The target is a plasmid stabilization system protein from Methylococcales: MYRVIYRKTAAKALLKMPHRAAEQFKEAFEQMAINDEDGLDIKKLEGREGFRLRIGGYRAIYLKLNDVLIIEVLKVGSRGDIYK

The starting binder is a nanobody, numbered sequentially along its chain: QVQLQESGGGLVQAGGSLRLSCAASGFTKKSSSAGWYRQAPGKEREFVAWISIDNEETYADSVKGRFTISRDNAKNTVYLQMNSLKPEDTAVYYCARVRLQGGGYITYWGQGTQVTVSS

The predicted pose of the binder on its target:
């Protein structure tokens, strides 16, 4: 079972986005934490370590660190802002 | 060439305190996420604490309020302050550090330091 850890910028973004969207991300990461990615729109990043989870118009960038059982959420934001 | 060295373990009475250190050599100066894990005899290795690169701290429920993870980037060292120790905290404590590399990551582990808490 993975621990889900939000970096400060990701946590702040979740607080600023619509409550329903933020809850969907939190639920998706808790699902991922028990190794269940069913129904999740996930893509491996190119040129860097990590993954993108898409929910509606929002994306989260995260690391899934199998060796230490950590899911670390780096960024959450809109499509245009997340890939900077 | 990268090495992590734990220190600060030992024998302590219940209710006592210890401070574990995890010094890194061969690392770049950039900080990284790091954590502490422990393994008691006959049990699986378990999560204790994690500190992200932006200093967010996360703790296992069993240690919240008693243990504090911290970091000194100038010394390239991660600490675990352990207070109000209980016999069930007896374990070998390992530090871990994660470094991102291209499209992957590398996990480094220390050799472990024994903590024994007597009743």
């Amino acid at each position: 079972m993975y621990r889900v850890i939000y970096r400060k910028t990701a946590a702040k973004a979740l607080l600023k986005m619509p409550h329903r969207a933020a809850e969907q991300f939190k639920e998706a990461f808790e699902q991922m934490a028990i190794n269940d990615e069913d129904g999740l729109d996930i893509k491996k990043l190119e040129g860097r370590e990590g993954f993108r989870l898409r929910i509606g118009g929002y994306r989260a960038i995260y690391l899934k660190l199998n060796d230490v059982l950590i899911i670390e959420v780096l960024k959450v934001g809109s499509r245009g802002d997340i890939y900077k | 060439q990268v090495q992590l060295q734990e220190s600060g373990g030992g024998l302590v009475q219940a209710g006592g305190s210890l401070r574990l250190s995890c010094a890194a050599s061969g690392f770049t100066k950039k900080s990284s996420s790091a954590g502490w894990y422990r393994q008691a005899p006959g049990k699986e290795r378990e999560f204790v604490a994690w500190i992200s690169i932006d200093n967010e701290e996360t703790y296992a429920d069993s240690v919240k309020g008693r243990f504090t993870i911290s970091r000194d980037n100038a010394k390239n060292t991660v600490y675990l302050q352990m207070n109000s120790l209980k016999p069930e905290d007896t374990a070998v404590y390992y530090c871990a550090r994660v470094r991102l590399q291209g499209g992957g990551y590398i996990t480094y582990w220390g050799q472990g330091t024994q903590v024994t808490v007597s009743s």

Nothing here was measured; all structures and binding outcomes are computed predictions.

Q: The first design changes the binder's glutamate 56 to valine. In the CDR2 loop, Glu56 rests against the target's Arg7 and Lys8. If built, would this variant bind better than the starting nanobody?

A: Most likely yes, by prediction, and it becomes the baseline. Val56 touches the same pair, though the binder's Tyr105 stops leaning on target Asp67. A nonpolar side chain may suit the hydrocarbon stems of Arg7 and Lys8 better than a charged one.

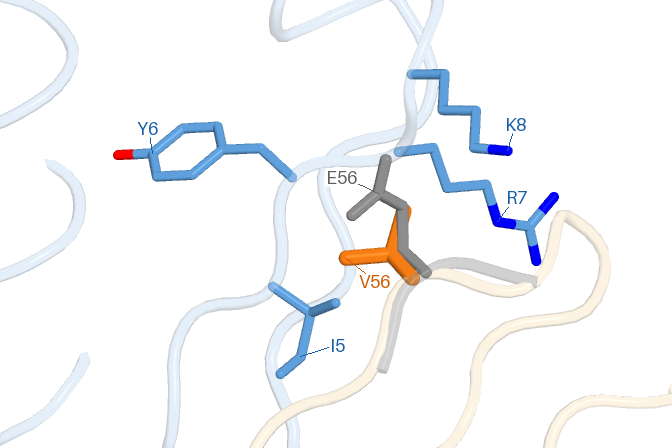
Glutamate 56 (gray) to valine (orange), with target Ile5, Tyr6, Arg7 and Lys8 in blue. Each close-up shows one of several predicted models, with close polar atoms joined by dashes; some don't hold up in repeat predictions, and the text doesn't count them.

Q: Does changing the binder's valine 56 to glutamine and leucine 100 to asparagine help? Val56 touches target Arg7 and Lys8, while Leu100, in CDR3, touches target Glu49 and Leu63.

A: No, predicted binding is worse. Gln56 keeps only Lys8, Asn100 has no lasting partner, and binder Phe47 loses target Ile70. Giving up nonpolar contact is a plausible cause, though either mutation could be responsible.

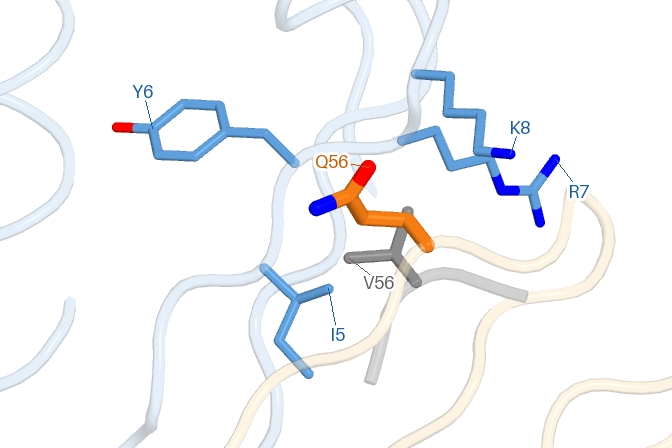
Valine 56 to glutamine, beside target Ile5, Tyr6, Arg7 and Lys8.

Q: The binder's Gly104, in CDR3, only grazes target Glu49. Does changing glycine 104 to serine make binding tighter or looser than the baseline's?

A: Neither; it is predicted to bind about as well, and the baseline stays. Ser104 also just grazes Glu49, and binder Leu100 loses its contact with that residue. The added hydroxyl seems to find nothing useful to do.

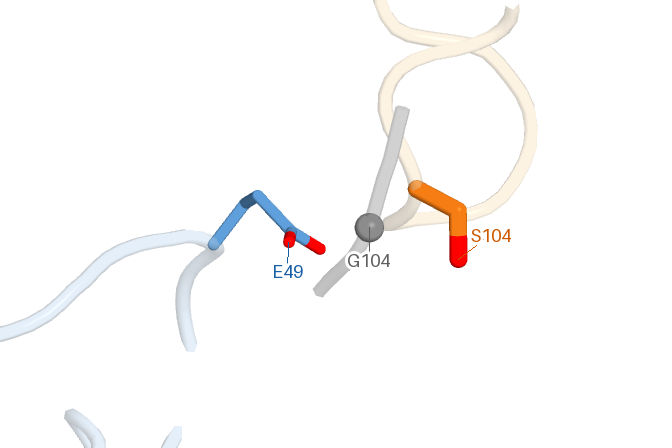
Glycine 104 to serine, near target Glu49.

Q: The binder's Asp54, in CDR2, hydrogen-bonds with target Lys8, using backbone atoms on both sides. Like Val56, it also lies against target Arg7 and Lys8. Would changing aspartate 54 to leucine and valine 56 to glutamine beat the baseline?

A: Probably not; it is predicted to fall far short. Leu54 merely brushes Arg7, and binder Ser33 loses its hydrogen bond to target Glu72. Gln56 keeps both neighbors and bonds to the target backbone at Tyr6 and Lys8, which apparently cannot make up for Asp54's lost bonds.

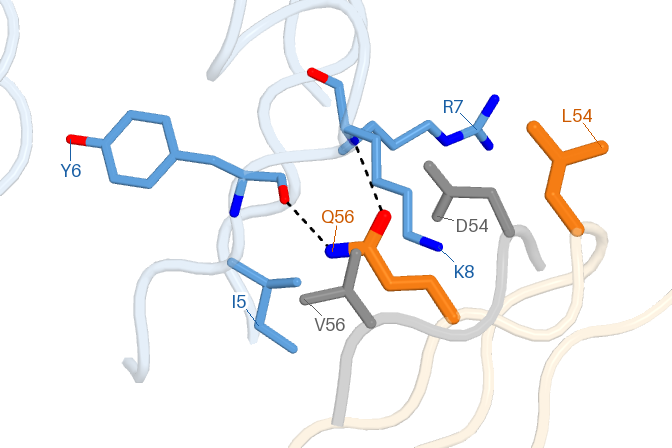
Aspartate 54 to leucine and valine 56 to glutamine, with target Ile5 through Lys8.

Q: In CDR3, the binder's Tyr105 lies on target Leu65 and hydrogen-bonds to the backbone of target Asn66. Does tyrosine 105 to tryptophan improve binding?

A: No, modelled binding stays about the same. Trp105 spreads across the target's Glu49, Leu63 and Leu65 but lacks the hydrogen bond. The broader ring may gain roughly what the missing hydroxyl costs.

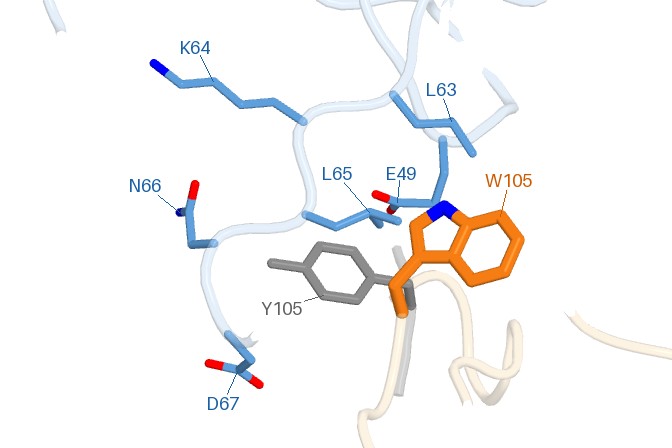
Tyrosine 105 to tryptophan, with target Glu49 and Leu63 through Asp67.

Q: Binder residues Asp54 and Val56 both meet target Arg7 and Lys8, with Asp54 hydrogen-bonded to Lys8. Would changing aspartate 54 to histidine and valine 56 to aspartate tighten or loosen binding?

A: It loosens greatly in the prediction. His54 touches and hydrogen-bonds to Arg7, while Asp56 touches Lys8 and bonds to its backbone. Binder Ser33 again loses target Glu72. The new bonds seem a poor substitute for the original arrangement, though the two mutations cannot be judged separately.

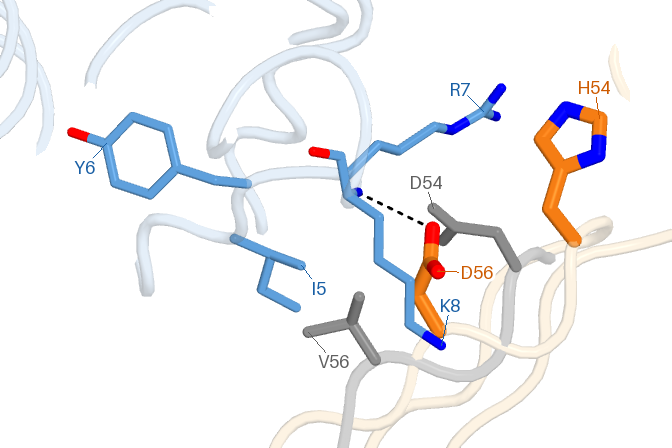
Aspartate 54 to histidine and valine 56 to aspartate, with target Ile5 through Lys8.

Q: The binder's Tyr59, in CDR2, hardly reaches target Arg3. Assuming a tyrosine 59 to valine variant were built, would it outdo the baseline?

A: Probably not; they are predicted to be even. Val59 is just as marginal, although binder Trp50 gains contact with target Leu65. The ring at 59 probably contributes little.

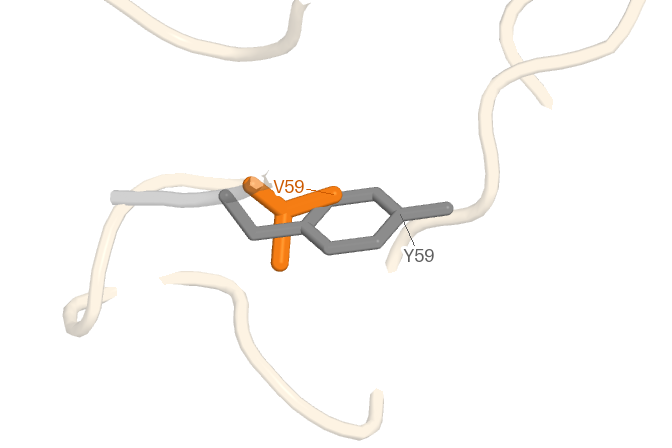
Tyrosine 59 to valine, with no target residue near enough to draw.

Q: The binder's Trp50, in CDR2, covers target Ile5, Val68 and Ile70 and hydrogen-bonds to target Glu72. Its Val98, in CDR3, touches target Leu65. Does changing tryptophan 50 to arginine and valine 98 to serine help?

A: No, predicted binding is far worse. The variant cannot be placed reliably on the target, so its contacts are unknown. Presumably this hydrophobic patch on the target's strands is poorly matched by a charged side chain and a small polar one.

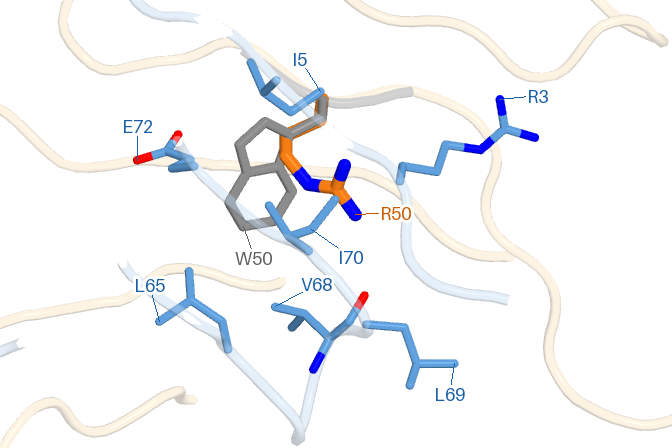
Tryptophan 50 to arginine, overlaid on the baseline's pose, with target residues including Ile5, Val68, Ile70 and Glu72.

Q: In the binder's CDR3, the Gly102 backbone hydrogen-bonds to target Glu49, while Tyr105 meets target Leu65 and Asn66. Would a design changing glycine 102 to alanine and tyrosine 105 to tryptophan bind more tightly or more loosely?

A: Neither, according to the prediction. Ala102 holds no steady contact, and Trp105 again covers target Glu49, Leu63 and Leu65. Since tryptophan alone is also neutral, the backbone bond at 102 looks dispensable.

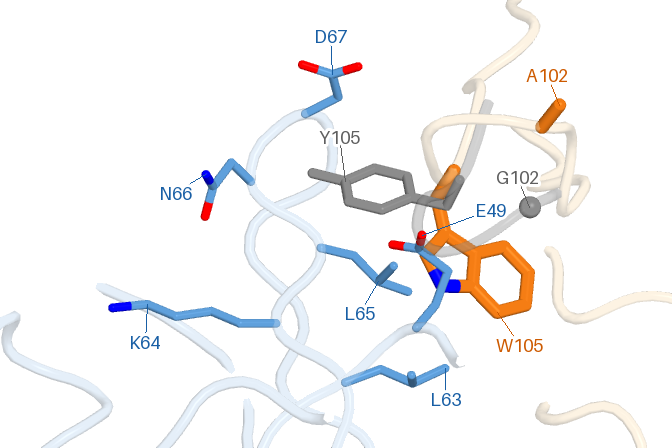
Glycine 102 to alanine and tyrosine 105 to tryptophan, with target Glu49 and Leu63 through Asp67.

Q: The backbone of the binder's Gly103, in CDR3, hydrogen-bonds to target Lys44. Would glycine 103 to tyrosine beat the baseline?

A: Probably not; the two are modelled as level. Tyr103 gives up that bond and settles against target Gly47, perhaps an even trade.

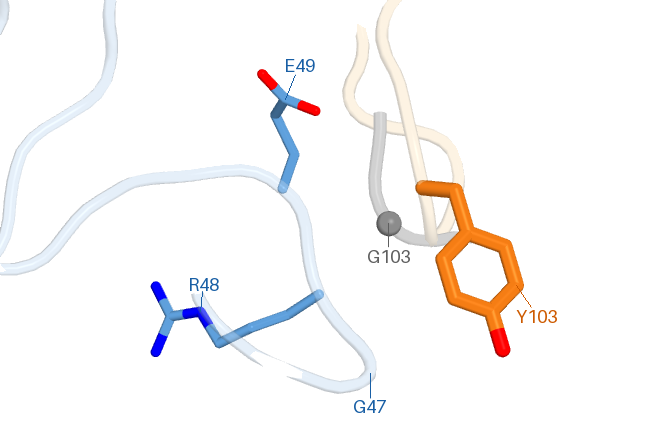
Glycine 103 to tyrosine, beside target Gly47, Arg48 and Glu49.

Q: Does changing the binder's threonine 58 to aspartate and glycine 104 to serine improve binding? Thr58, in CDR2, sits on target Ile5, and Gly104 skims target Glu49.

A: Yes, predicted binding goes up, and both mutations enter the baseline. Asp58 keeps Ile5 and adds a salt bridge to target Arg3. Ser104 still only skims Glu49, which binder Leu100 no longer touches. Because the serine alone makes no clear difference, the new charge pair is the likely source of the gain.

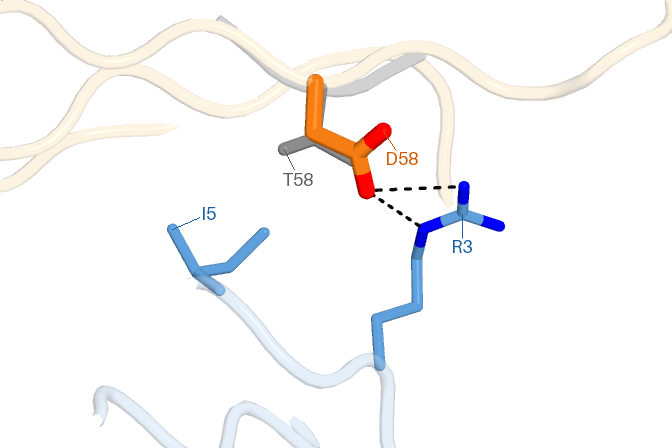
Threonine 58 to aspartate, with target Arg3 and Ile5.

Q: In this baseline, the binder's Ile53, in CDR2, scarcely meets target Arg7, and its Gly103 scarcely meets target Glu49. Is binding tighter or looser after changing isoleucine 53 to arginine and glycine 103 to arginine?

A: Neither; computed binding is much the same. Arg53 remains peripheral. Arg103 lies against target Gly47 and hydrogen-bonds with the backbones of Gly47 and Glu49. The contacts do not explain why these additions bring no gain.

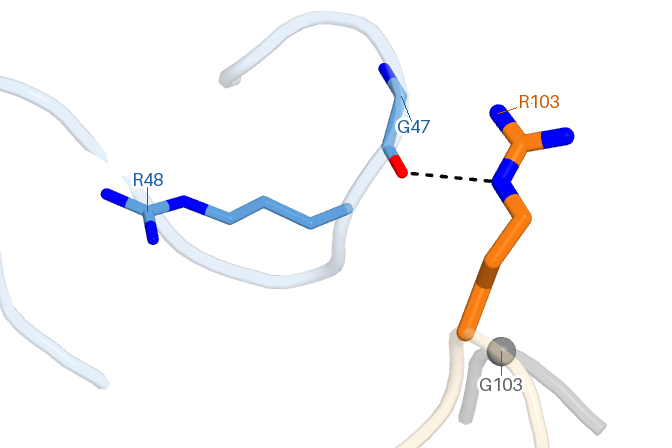
Glycine 103 to arginine, beside target Gly47 and Arg48.

Q: The binder's Trp50 spans target Ile5, Val68 and Ile70 and bonds to target Glu72, while its Tyr59 backbone now hydrogen-bonds to target Arg3. Would changing tryptophan 50 to phenylalanine and tyrosine 59 to aspartate surpass the baseline?

A: Probably not; it is expected to fall short. Phe50 keeps Ile5 and Ile70 but loses Val68 and Glu72, and binder Ser33 also loses its bond to Glu72. Asp59 retains the backbone bond. That casts suspicion on phenylalanine, which is smaller and lacks tryptophan's ring NH, although its effect is not isolated.

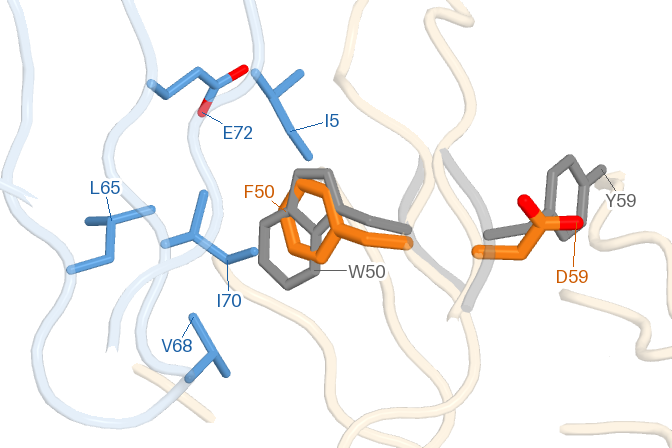
Tryptophan 50 to phenylalanine and tyrosine 59 to aspartate, with target Ile5, Leu65, Val68, Ile70 and Glu72.

Q: The binder's Tyr105 now rests on target Glu49, Leu63 and Leu65. Does tyrosine 105 to phenylalanine make it bind better?

A: No, predicted binding hardly moves. Phe105 touches the same residues. The tyrosine makes no hydrogen bond to the target in this baseline, so removing its hydroxyl probably costs little.

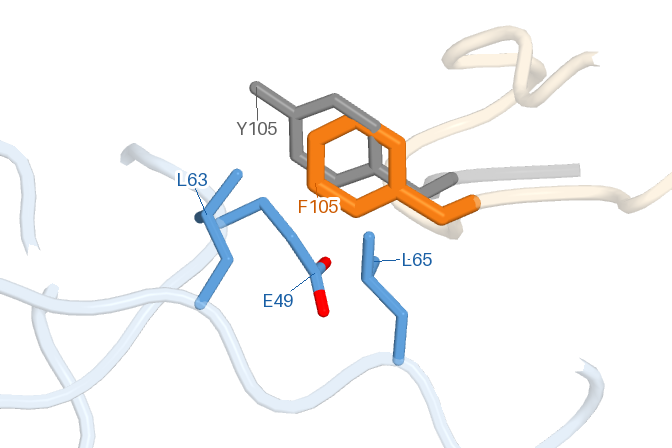
Tyrosine 105 to phenylalanine, with target Glu49, Leu63 and Leu65.

Q: The binder's Ser52, in CDR2, lightly brushes target Glu72, and its Gly102 now has no regular partner. Would changing serine 52 to threonine and glycine 102 to isoleucine make it bind more tightly or more loosely?

A: More tightly, by prediction, and this becomes the baseline. Thr52 fits against target Arg7 and Glu72, and Ile102 against target Gly47. Binder Leu100 takes over target Leu63 from Tyr105, and the backbones of binder Gly103 and Ser104 gain hydrogen bonds to target Lys44 and Glu49, respectively. The added bulk may fill gaps and settle CDR3, but neither mutation can be credited alone.

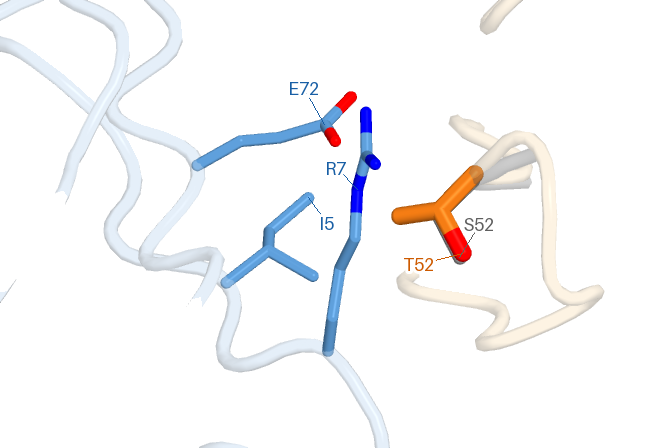
Serine 52 to threonine, with target Ile5, Arg7 and Glu72.

Q: The binder's Val56 now contacts target Ile5, Arg7 and Lys8. Its Tyr105 touches target Glu49, Leu65 and Asp67 and bonds to the target backbone at Asn66 and Asp67. Would changing valine 56 to aspartate and tyrosine 105 to arginine beat the baseline?

A: Probably not; its predicted binding is far weaker. Arg105 forms a salt bridge with Glu49 but abandons its other partners. Asp56 loses Ile5 and bonds to the Lys8 backbone, while binder Asp54 loses its Lys8 bonds and its Arg7 contact. The neighboring aspartates may compete, and removing the ring at 105 may add to the cost.

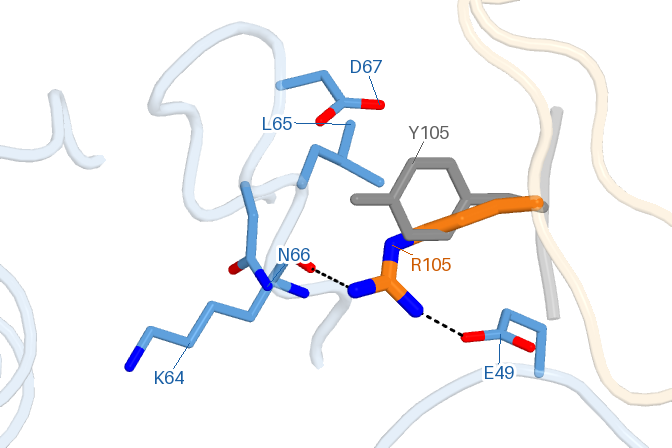
Tyrosine 105 to arginine, with target Glu49 and Lys64 through Asp67.

Q: The binder's Ser104 hydrogen-bonds through its backbone to target Glu49. Does serine 104 to asparagine help?

A: No, modelled binding stays about level. Asn104 makes the same backbone bond, which probably explains why the side chain matters little.

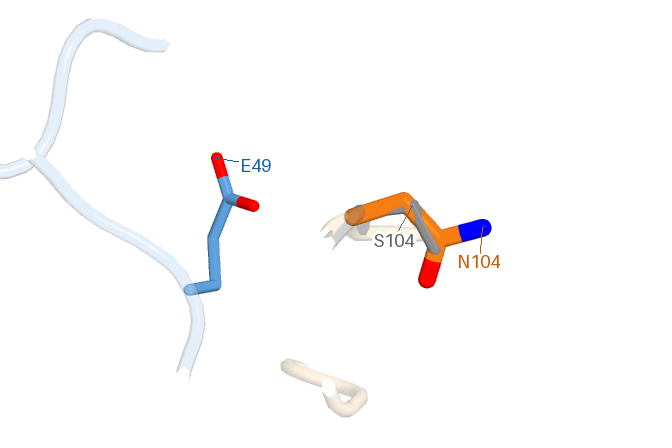
Serine 104 to asparagine, near target Glu49.

Q: The binder's Asp54 lies against target Arg7 and Lys8 and hydrogen-bonds with Lys8, and its Tyr59 backbone bonds to target Arg3. Does changing aspartate 54 to serine and tyrosine 59 to asparagine give tighter or looser binding?

A: Much looser, in the prediction. Ser54 keeps only a bond to the Lys8 backbone, while Asn59 still bonds to Arg3. Binder Val56 loses target Ile5, and binder Gly103 loses target Lys44. Since position 59 tolerates valine, losing Asp54 is the likelier cause.

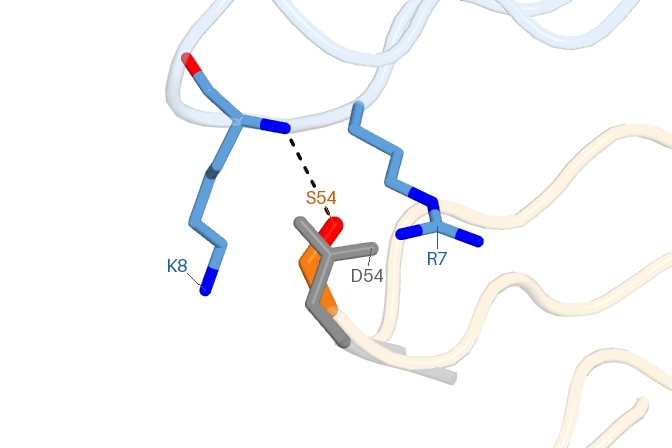
Aspartate 54 to serine, with target Arg7 and Lys8.

Q: The binder's Tyr105 touches target Glu49, Leu65 and Asp67 and bonds to the target backbone at Asn66 and Asp67. If built, would a tyrosine 105 to histidine variant beat the baseline?

A: Probably not; the prediction has them even. His105 keeps Leu65, loses Asn66 and Asp67, and hydrogen-bonds to Glu49. An aromatic ring against Leu65 seems to be enough here.

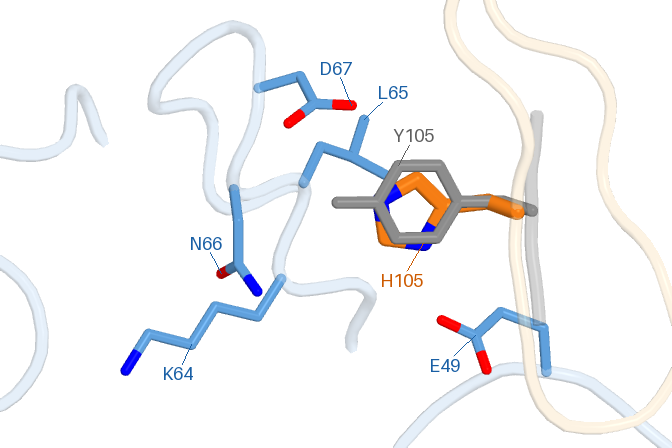
Tyrosine 105 to histidine, with target Glu49 and Lys64 through Asp67.

The best design, predicted to bind far better than the start, changes serine 52 to threonine, glutamate 56 to valine, threonine 58 to aspartate, glycine 102 to isoleucine and glycine 104 to serine: QVQLQESGGGLVQAGGSLRLSCAASGFTKKSSSAGWYRQAPGKEREFVAWITIDNVEDYADSVKGRFTISRDNAKNTVYLQMNSLKPEDTAVYYCARVRLQIGSYITYWGQGTQVTVSS

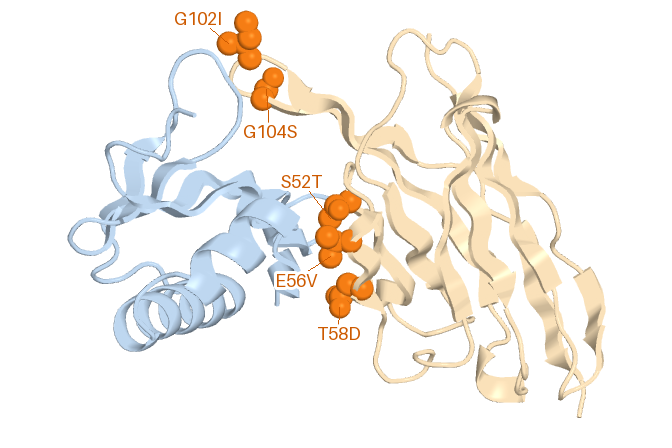
The final complex, with the target pale blue, the binder pale orange and the mutated side chains as orange spheres.

Against this target, the predictions favor a binder that covers the hydrophobic patch of Ile5, Leu63, Leu65, Val68 and Ile70. In the confidently modelled final interface, the binder does so with Trp50, Val98 and Leu100, joined by the untested framework residues Tyr37, Phe47 and Trp109. Tryptophan appears to suit position 50 because it also hydrogen-bonds to target Glu72, as binder Ser33 does.

Along the target's Arg3 to Lys8 stretch, the favored binder has aspartate at 54 for hydrogen bonds, nonpolar valine at 56, and aspartate at 58 for a salt bridge. Threonine at 52 and isoleucine at 102 are favored as a pair. Binder position 105 accepts every aromatic ring tried, and positions 53, 59, 103 and 104 show room for variation.

The predictions argue against replacing the binder's Trp50 or Asp54, and against polar side chains at 56, 98 or 100 or arginine at 105, although all these warnings come from paired mutations. A nearby positive charge on the target is not enough reason to add an acid: one appears to help at 58, while valine does better than glutamate at 56.